Biochemist: The binder covers a patch of loops and strands on peptide methionine sulfoxide reductase MsrB.

The target is MTAKDSKSEDEWKQKLTKEQYHVLRLKGTERPFSGKYWNNREKGLYYCAGCGAPLFDSNAQFESGCGWPSFSAPISDKDVDMQSDLSLGMKREEVLCNKCGSHLGHVFDDGPKLTGLRYCINSISLDFKPEV

The starting binder is DNEIKYSLTEKNFEKILKELDEKDDYESEKSKEEVEEILKKIKKVLKKGRSVLAFQWKDEDGNTVYFFNFRDLKTGKYLNVMLRVR

What does that patch offer?

Structural biologist: Target W68 and F108 form a greasy centre, flanked by T29, R31 and P32 on one side and by S64, D110 and R118 on the other. Every structure here, and every gain, loss or tie, is computed rather than measured. Each trial changes binder residues and is compared with the best design so far, the reference.

Biochemist: The first trial makes L53F and Y78F. L53 rests on target W68, F108 and C120, while Y78 lies against F62, S64 and R118 and hydrogen-bonds to D110's backbone. Would this hurt the grip?

Structural biologist: Yes, binding is predicted to weaken. F53 loses target C120, and F78 lacks the hydroxyl for that hydrogen bond. Either could be responsible.

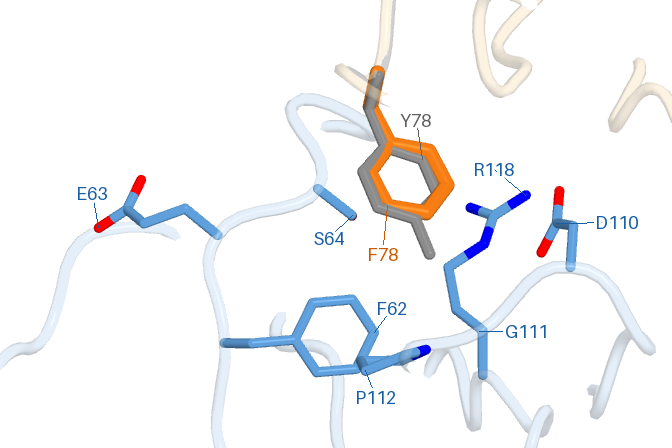
Y78F near target F62, S64, D110 and R118, with the old side chain gray, the new one orange and the target blue. The close-ups each come from a single predicted structure, whose polar contacts are dashed; the text goes by what most predictions agree on, which may be fewer bonds.

Biochemist: Next come S7H, E27N and F67M. S7 grazes target F108, E27 has no lasting contact, and F67 covers P32, F33, C66 and W68. Can this out-bind the reference?

Structural biologist: Yes, by prediction it can, and it becomes the reference. H7 lies against target F108 and hydrogen-bonds to V107's backbone. M67 gives up F33, which binder M82 picks up. Histidine's longer reach plausibly helps, though its effect isn't isolated.

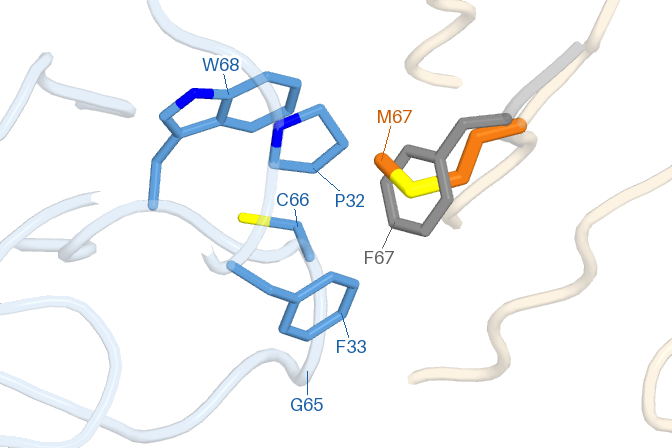
F67M near target P32, F33, C66 and W68.

Biochemist: Would N12H, F55Q and F70I outcompete the reference? F55 sits on target T29, P32 and W68, N12 brushes M90, and F70 skims D110 and R118.

Structural biologist: No, it would plausibly lose heavily in predicted binding. Q55 keeps only target W68, and H12 and I70 make no stable contact. A polar amide may suit this greasy spot poorly.

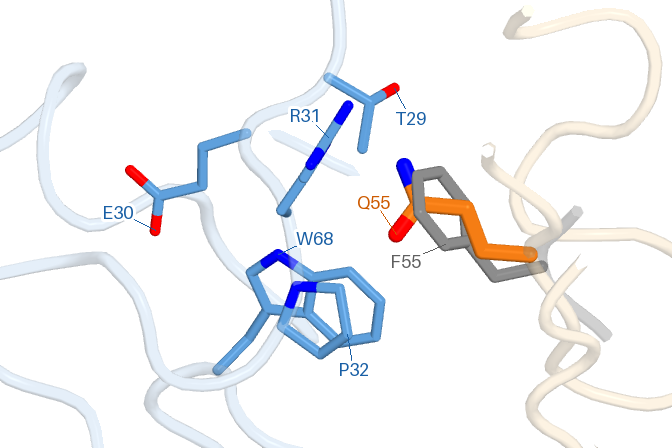
F55Q near target T29, P32 and W68.

Biochemist: M67 nestles against target P32, C66 and W68, while R50 and F70 just reach the area around D110. Is the binder worse after R50K, M67D and F70Y?

Structural biologist: Yes, far worse in prediction, with no reliable bound arrangement. Burying aspartate's charge among nonpolar groups could be costly.

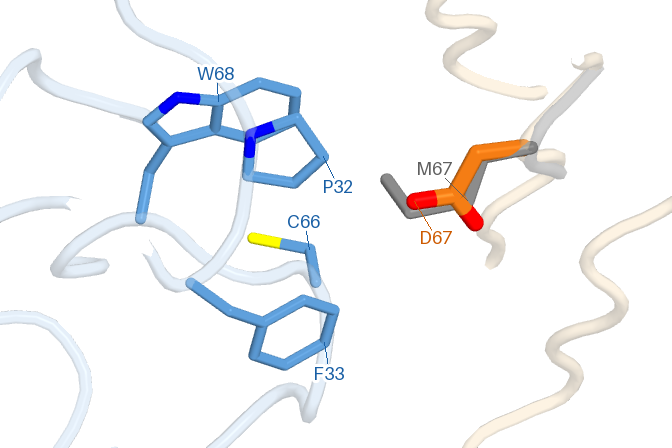
M67D laid onto the earlier pose, near target P32, C66 and W68.

Biochemist: E3 forms a salt bridge with target R31, Y6 touches M90, and M67 is as before. Would E3F, Y6D and M67I loosen the hold?

Structural biologist: Yes, sharply, by prediction, and the placement is uncertain. Phenylalanine cannot form the salt bridge, though the other changes may matter as much.

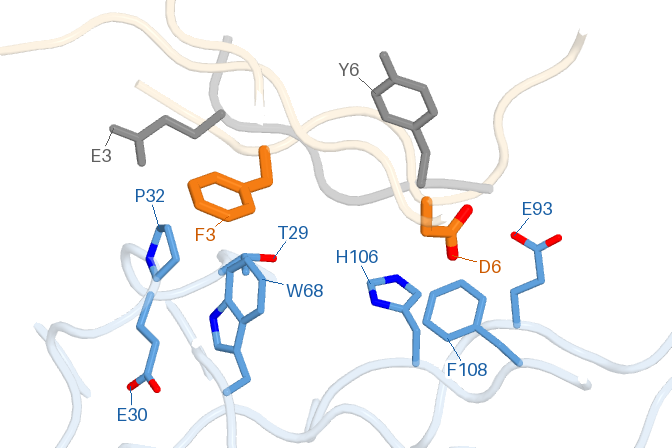
E3F and Y6D with target T29, P32, W68 and H106.

Biochemist: Can L53E, W57D and Y78T beat the reference? L53 occupies the greasy centre, W57 covers target R31 and P32, and Y78 spans F62, S64 and R118.

Structural biologist: No, predicted binding falls far short. E53 pairs with target R118 and D57 with R31, but T78 reaches only S64, and binder N69 loses its hydrogen bond to R118. New salt bridges apparently don't repay the lost packing.

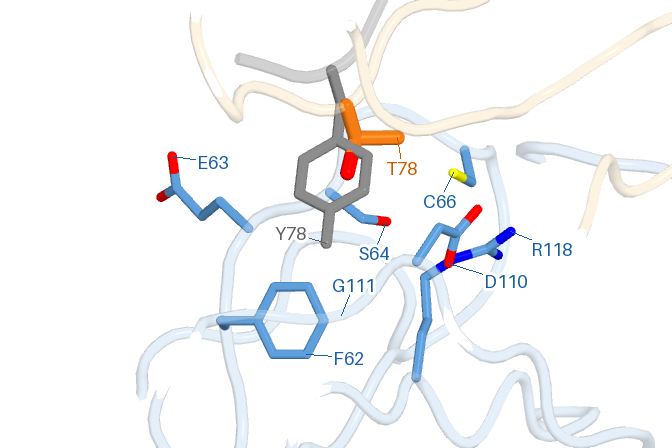
Y78T near target F62, S64, D110 and R118.

Biochemist: K5 lies along target T29, W68, H106 and C120, and F55 on T29, P32 and W68. Would K5M with F55M win the target from the reference?

Structural biologist: No, it is predicted to lose badly, with no dependable pose. Methionine is chemically reasonable at both sites, and the contacts offer no explanation.

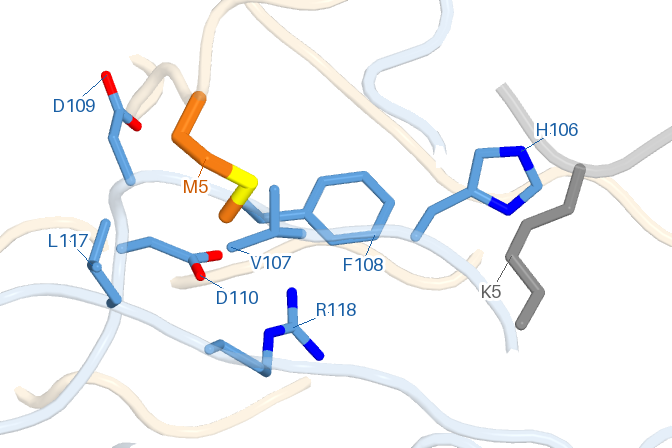
K5M laid onto the earlier pose, with target H106, F108 and R118.

Biochemist: K5 and L53 share target W68 and C120, and Y78 adjoins R118. Is it a poorer binder after K5I, L53K and Y78R?

Structural biologist: Yes, much poorer in the model, which cannot place it convincingly. Positive charges at binder 53 and 78 might repel target R118.

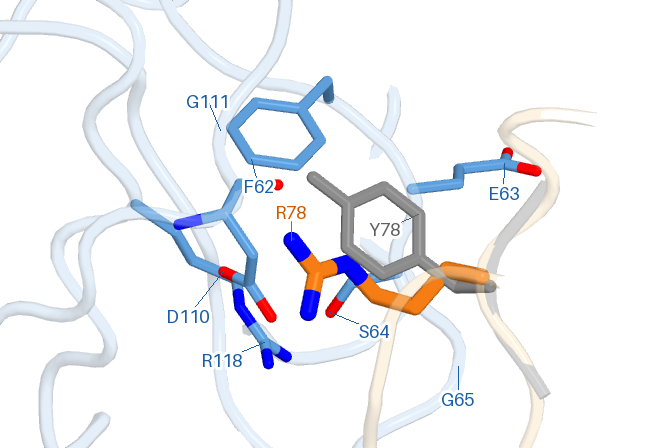
Y78R laid onto the earlier pose, near target F62, D110 and R118.

Biochemist: E3 pairs with target R31, F70 skims D110 and R118, and R71 touches D110 and hydrogen-bonds to G111's backbone. Would E3M, F70I and R71E hurt?

Structural biologist: Yes, predicted binding drops steeply, leaving no trustworthy pose. M3 cannot form the salt bridge, and E71 might repel target D110.

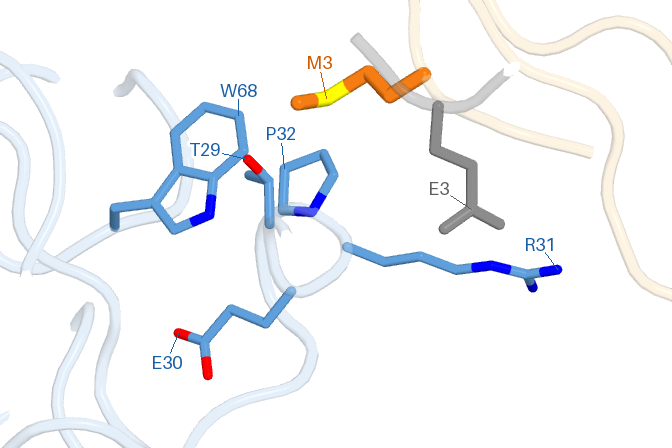
E3M near target T29, R31 and P32.

Biochemist: Can L53I with Y78Q bind more tightly? L53 meets target W68, F108 and C120, and Y78 bonds to D110's backbone.

Structural biologist: No, it is expected to trail far behind, and its pose is unresolved. Isoleucine branches closer to the backbone and glutamine has no ring, so either might spoil the fit.

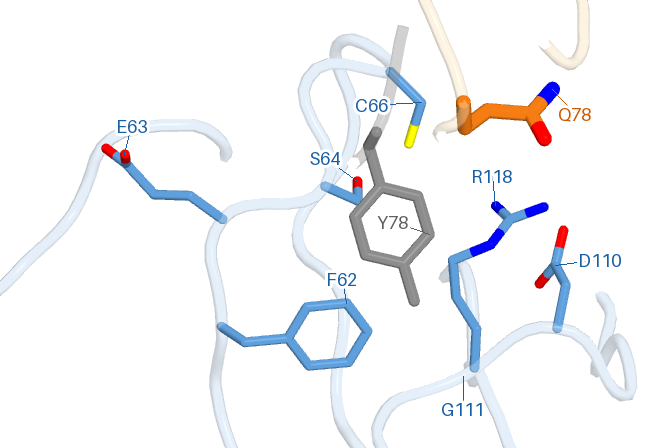
Y78Q near target F62, S64, D110 and R118.

Biochemist: R50 brushes target D109 and D110, F55 contacts T29, P32 and W68, and W57 covers R31 and P32. Would R50M, F55L and W57F outcompete the reference?

Structural biologist: No, the prediction has it losing by a wide margin. L55 retains only target W68, while M50 and F57 hold nothing steadily. Uncovering the T29 to P32 loop probably costs binding.

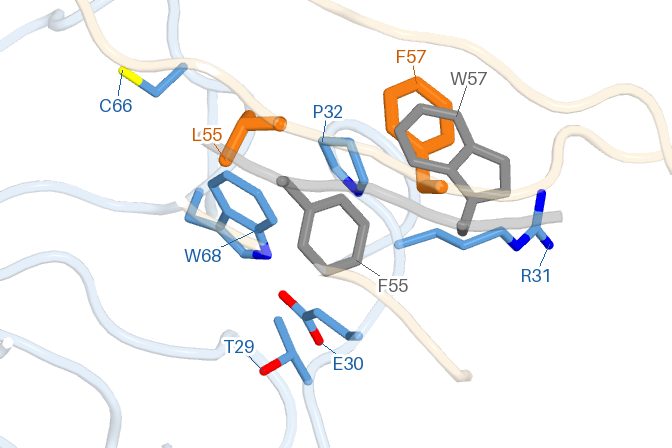
F55L and W57F near target T29, R31, P32 and W68.

Biochemist: Is binding worse after L53M and Y78L, which replace the leucine on target W68 and F108 and the tyrosine on F62 and R118?

Structural biologist: Yes, much worse by prediction, with no settled pose. Both remain hydrophobic, but leucine offers neither tyrosine's flat face nor its hydroxyl, which may matter.

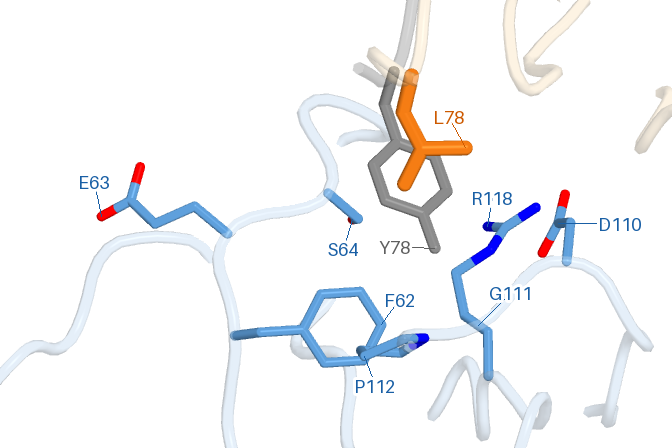
Y78L near target F62, S64, D110 and R118.

Biochemist: L53 sits on target W68, Y78 bonds to D110, and N80 grazes G65 and C66. Would L53R, Y78F and N80S weaken the grip?

Structural biologist: Yes, greatly, according to the model, which finds no firm placement. A charge in the greasy centre and the missing hydroxyl are both suspects.

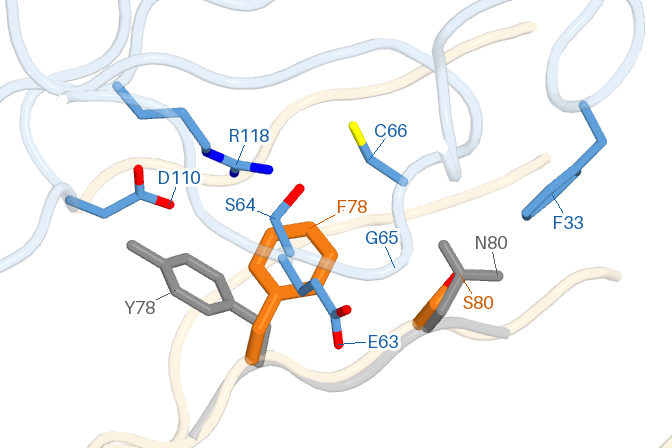
Y78F and N80S laid onto the earlier pose, near target S64, G65 and D110.

Biochemist: Can R50Y with Y78F out-bind the reference? R50 only skirts target D109 and D110, whereas Y78 bonds to D110's backbone.

Structural biologist: No, predicted binding falls well short, without a credible pose. Since R50 touches so little, suspicion falls on the hydroxyl, though Y50 could also interfere.

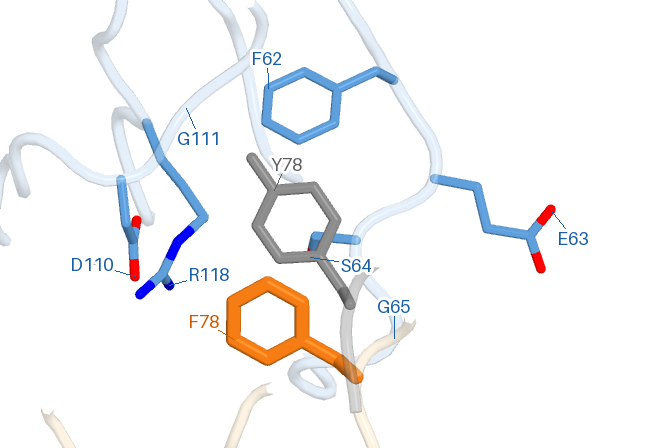
Y78F near target F62, S64, D110 and R118.

Biochemist: K5 runs across target T29, W68, H106 and C120, and T9 has no lasting partner. Would K5M with T9S outcompete the reference?

Structural biologist: Yes, plausibly: predicted binding improves, making this the reference. M5 keeps those neighbours and adds target F108, while S9 stays clear. An uncharged, flexible chain probably suits this aromatic patch, although the earlier K5M and F55M pairing fared badly.

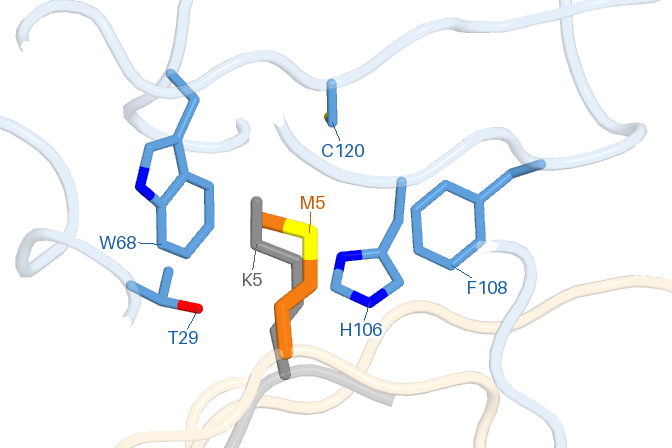
K5M near target T29, W68, H106, F108 and C120.

Biochemist: L53 now contacts target W68, F108, R118 and C120, K58 grazes R31, and R71 bonds to G111's backbone. Is the binder worse after L53P, K58E and R71F?

Structural biologist: Yes, far worse in prediction. P53 keeps only target F108, F71 loses the hydrogen bond, and E58 still just grazes R31. Proline may also distort the binder's strand.

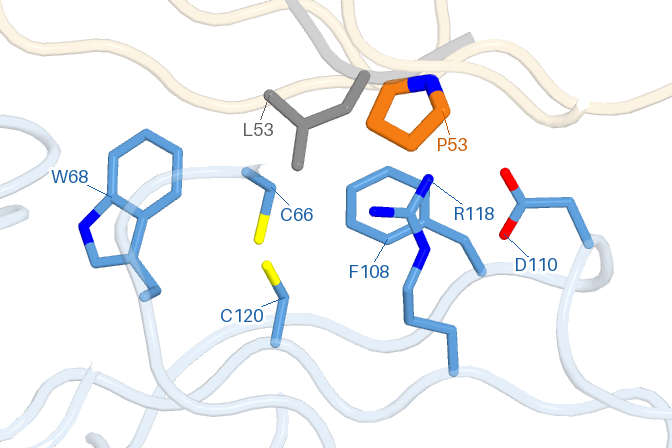
L53P near target W68, F108, R118 and C120.

Biochemist: Would R71K and R84I hurt? R71 engages target D110 and G111, and R84 has no stable contact.

Structural biologist: No, predicted binding holds steady, and the reference stays. K71 keeps the same contacts and I84 gains none, so a long, positive hydrogen-bond donor seems sufficient at 71.

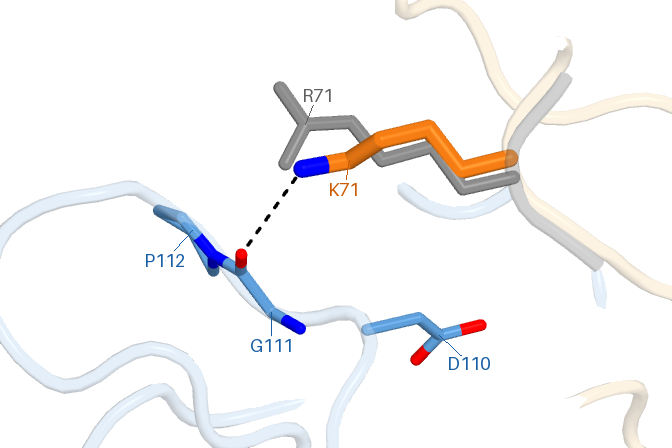
R71K near target D110, G111 and P112.

Biochemist: E10 has no regular partner, N12 brushes target G89 and M90, and F55 covers T29, R31, P32 and W68. Can E10L, N12T and F55M beat the reference?

Structural biologist: Yes, in the prediction, so all three carry forward. M55 keeps target T29 and W68, L10 and T12 hold nothing, and binder M5 gains a backbone hydrogen bond to T29. Methionine may let that region settle, but the contacts don't explain why K5M and F55M together lost earlier.

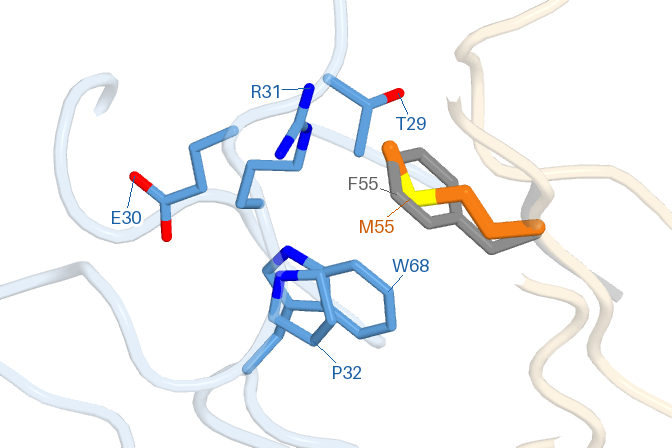
F55M near target T29, R31, P32 and W68.

Biochemist: M5 and L53 both touch target W68, F108 and C120, and H7 meets E93, H106 and F108 and bonds to V107's backbone. Would M5L, H7S and L53M outcompete the reference?

Structural biologist: No, it is predicted to lose heavily. L5 loses target C120 and its backbone hydrogen bonds, and S7 trades histidine's partners for K91. M53 preserves leucine's contacts, so shortening 5 and 7 seems the likelier cause.

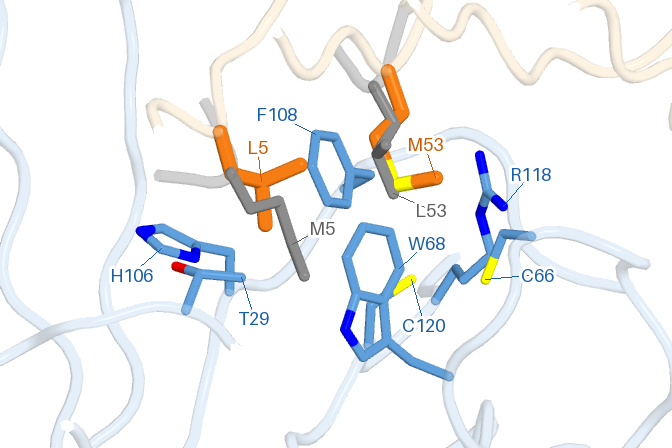
M5L and L53M near target T29, W68, F108 and C120.

Biochemist: Which design comes out best?

Structural biologist: The one carrying K5M, S7H, T9S, E10L, N12T, E27N, F55M and F67M. It is predicted to bind far better than the start, with a confidently modelled interface.

Its sequence is DNEIMYHLSLKTFEKILKELDEKDDYNSEKSKEEVEEILKKIKKVLKKGRSVLAMQWKDEDGNTVYMFNFRDLKTGKYLNVMLRVR

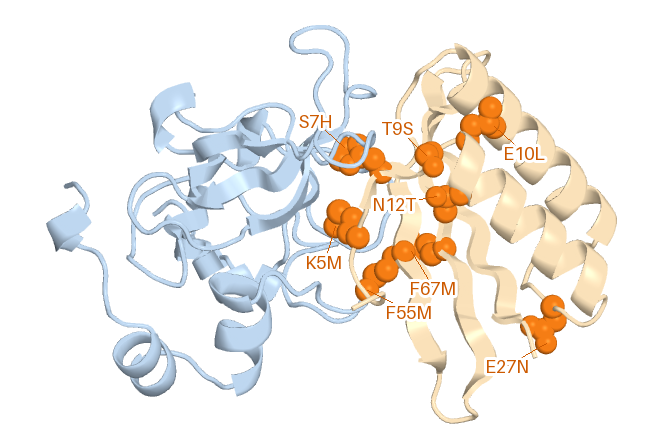
The final complex, with the target pale blue, the binder pale orange and changed side chains as orange spheres.

Biochemist: What does this target want from a binder?

Structural biologist: The predictions favor uncharged, flexible side chains around target W68: methionine at binder 5, 55 and 67, and leucine at 53. They favor histidine at 7 against target F108 and V107, tryptophan at 57 over R31 and P32, and tyrosine at 78, bonding to D110's backbone. At the edges, the best design keeps binder E3 paired with target R31, binder S51 and N69 bonded to target D109 and R118, and arginine at 71, where lysine also seems to serve.

They disfavor charges in the greasy centre, proline at 53 and every tested replacement of binder Y78. Because changes always come in groups, these single-position preferences remain inferences.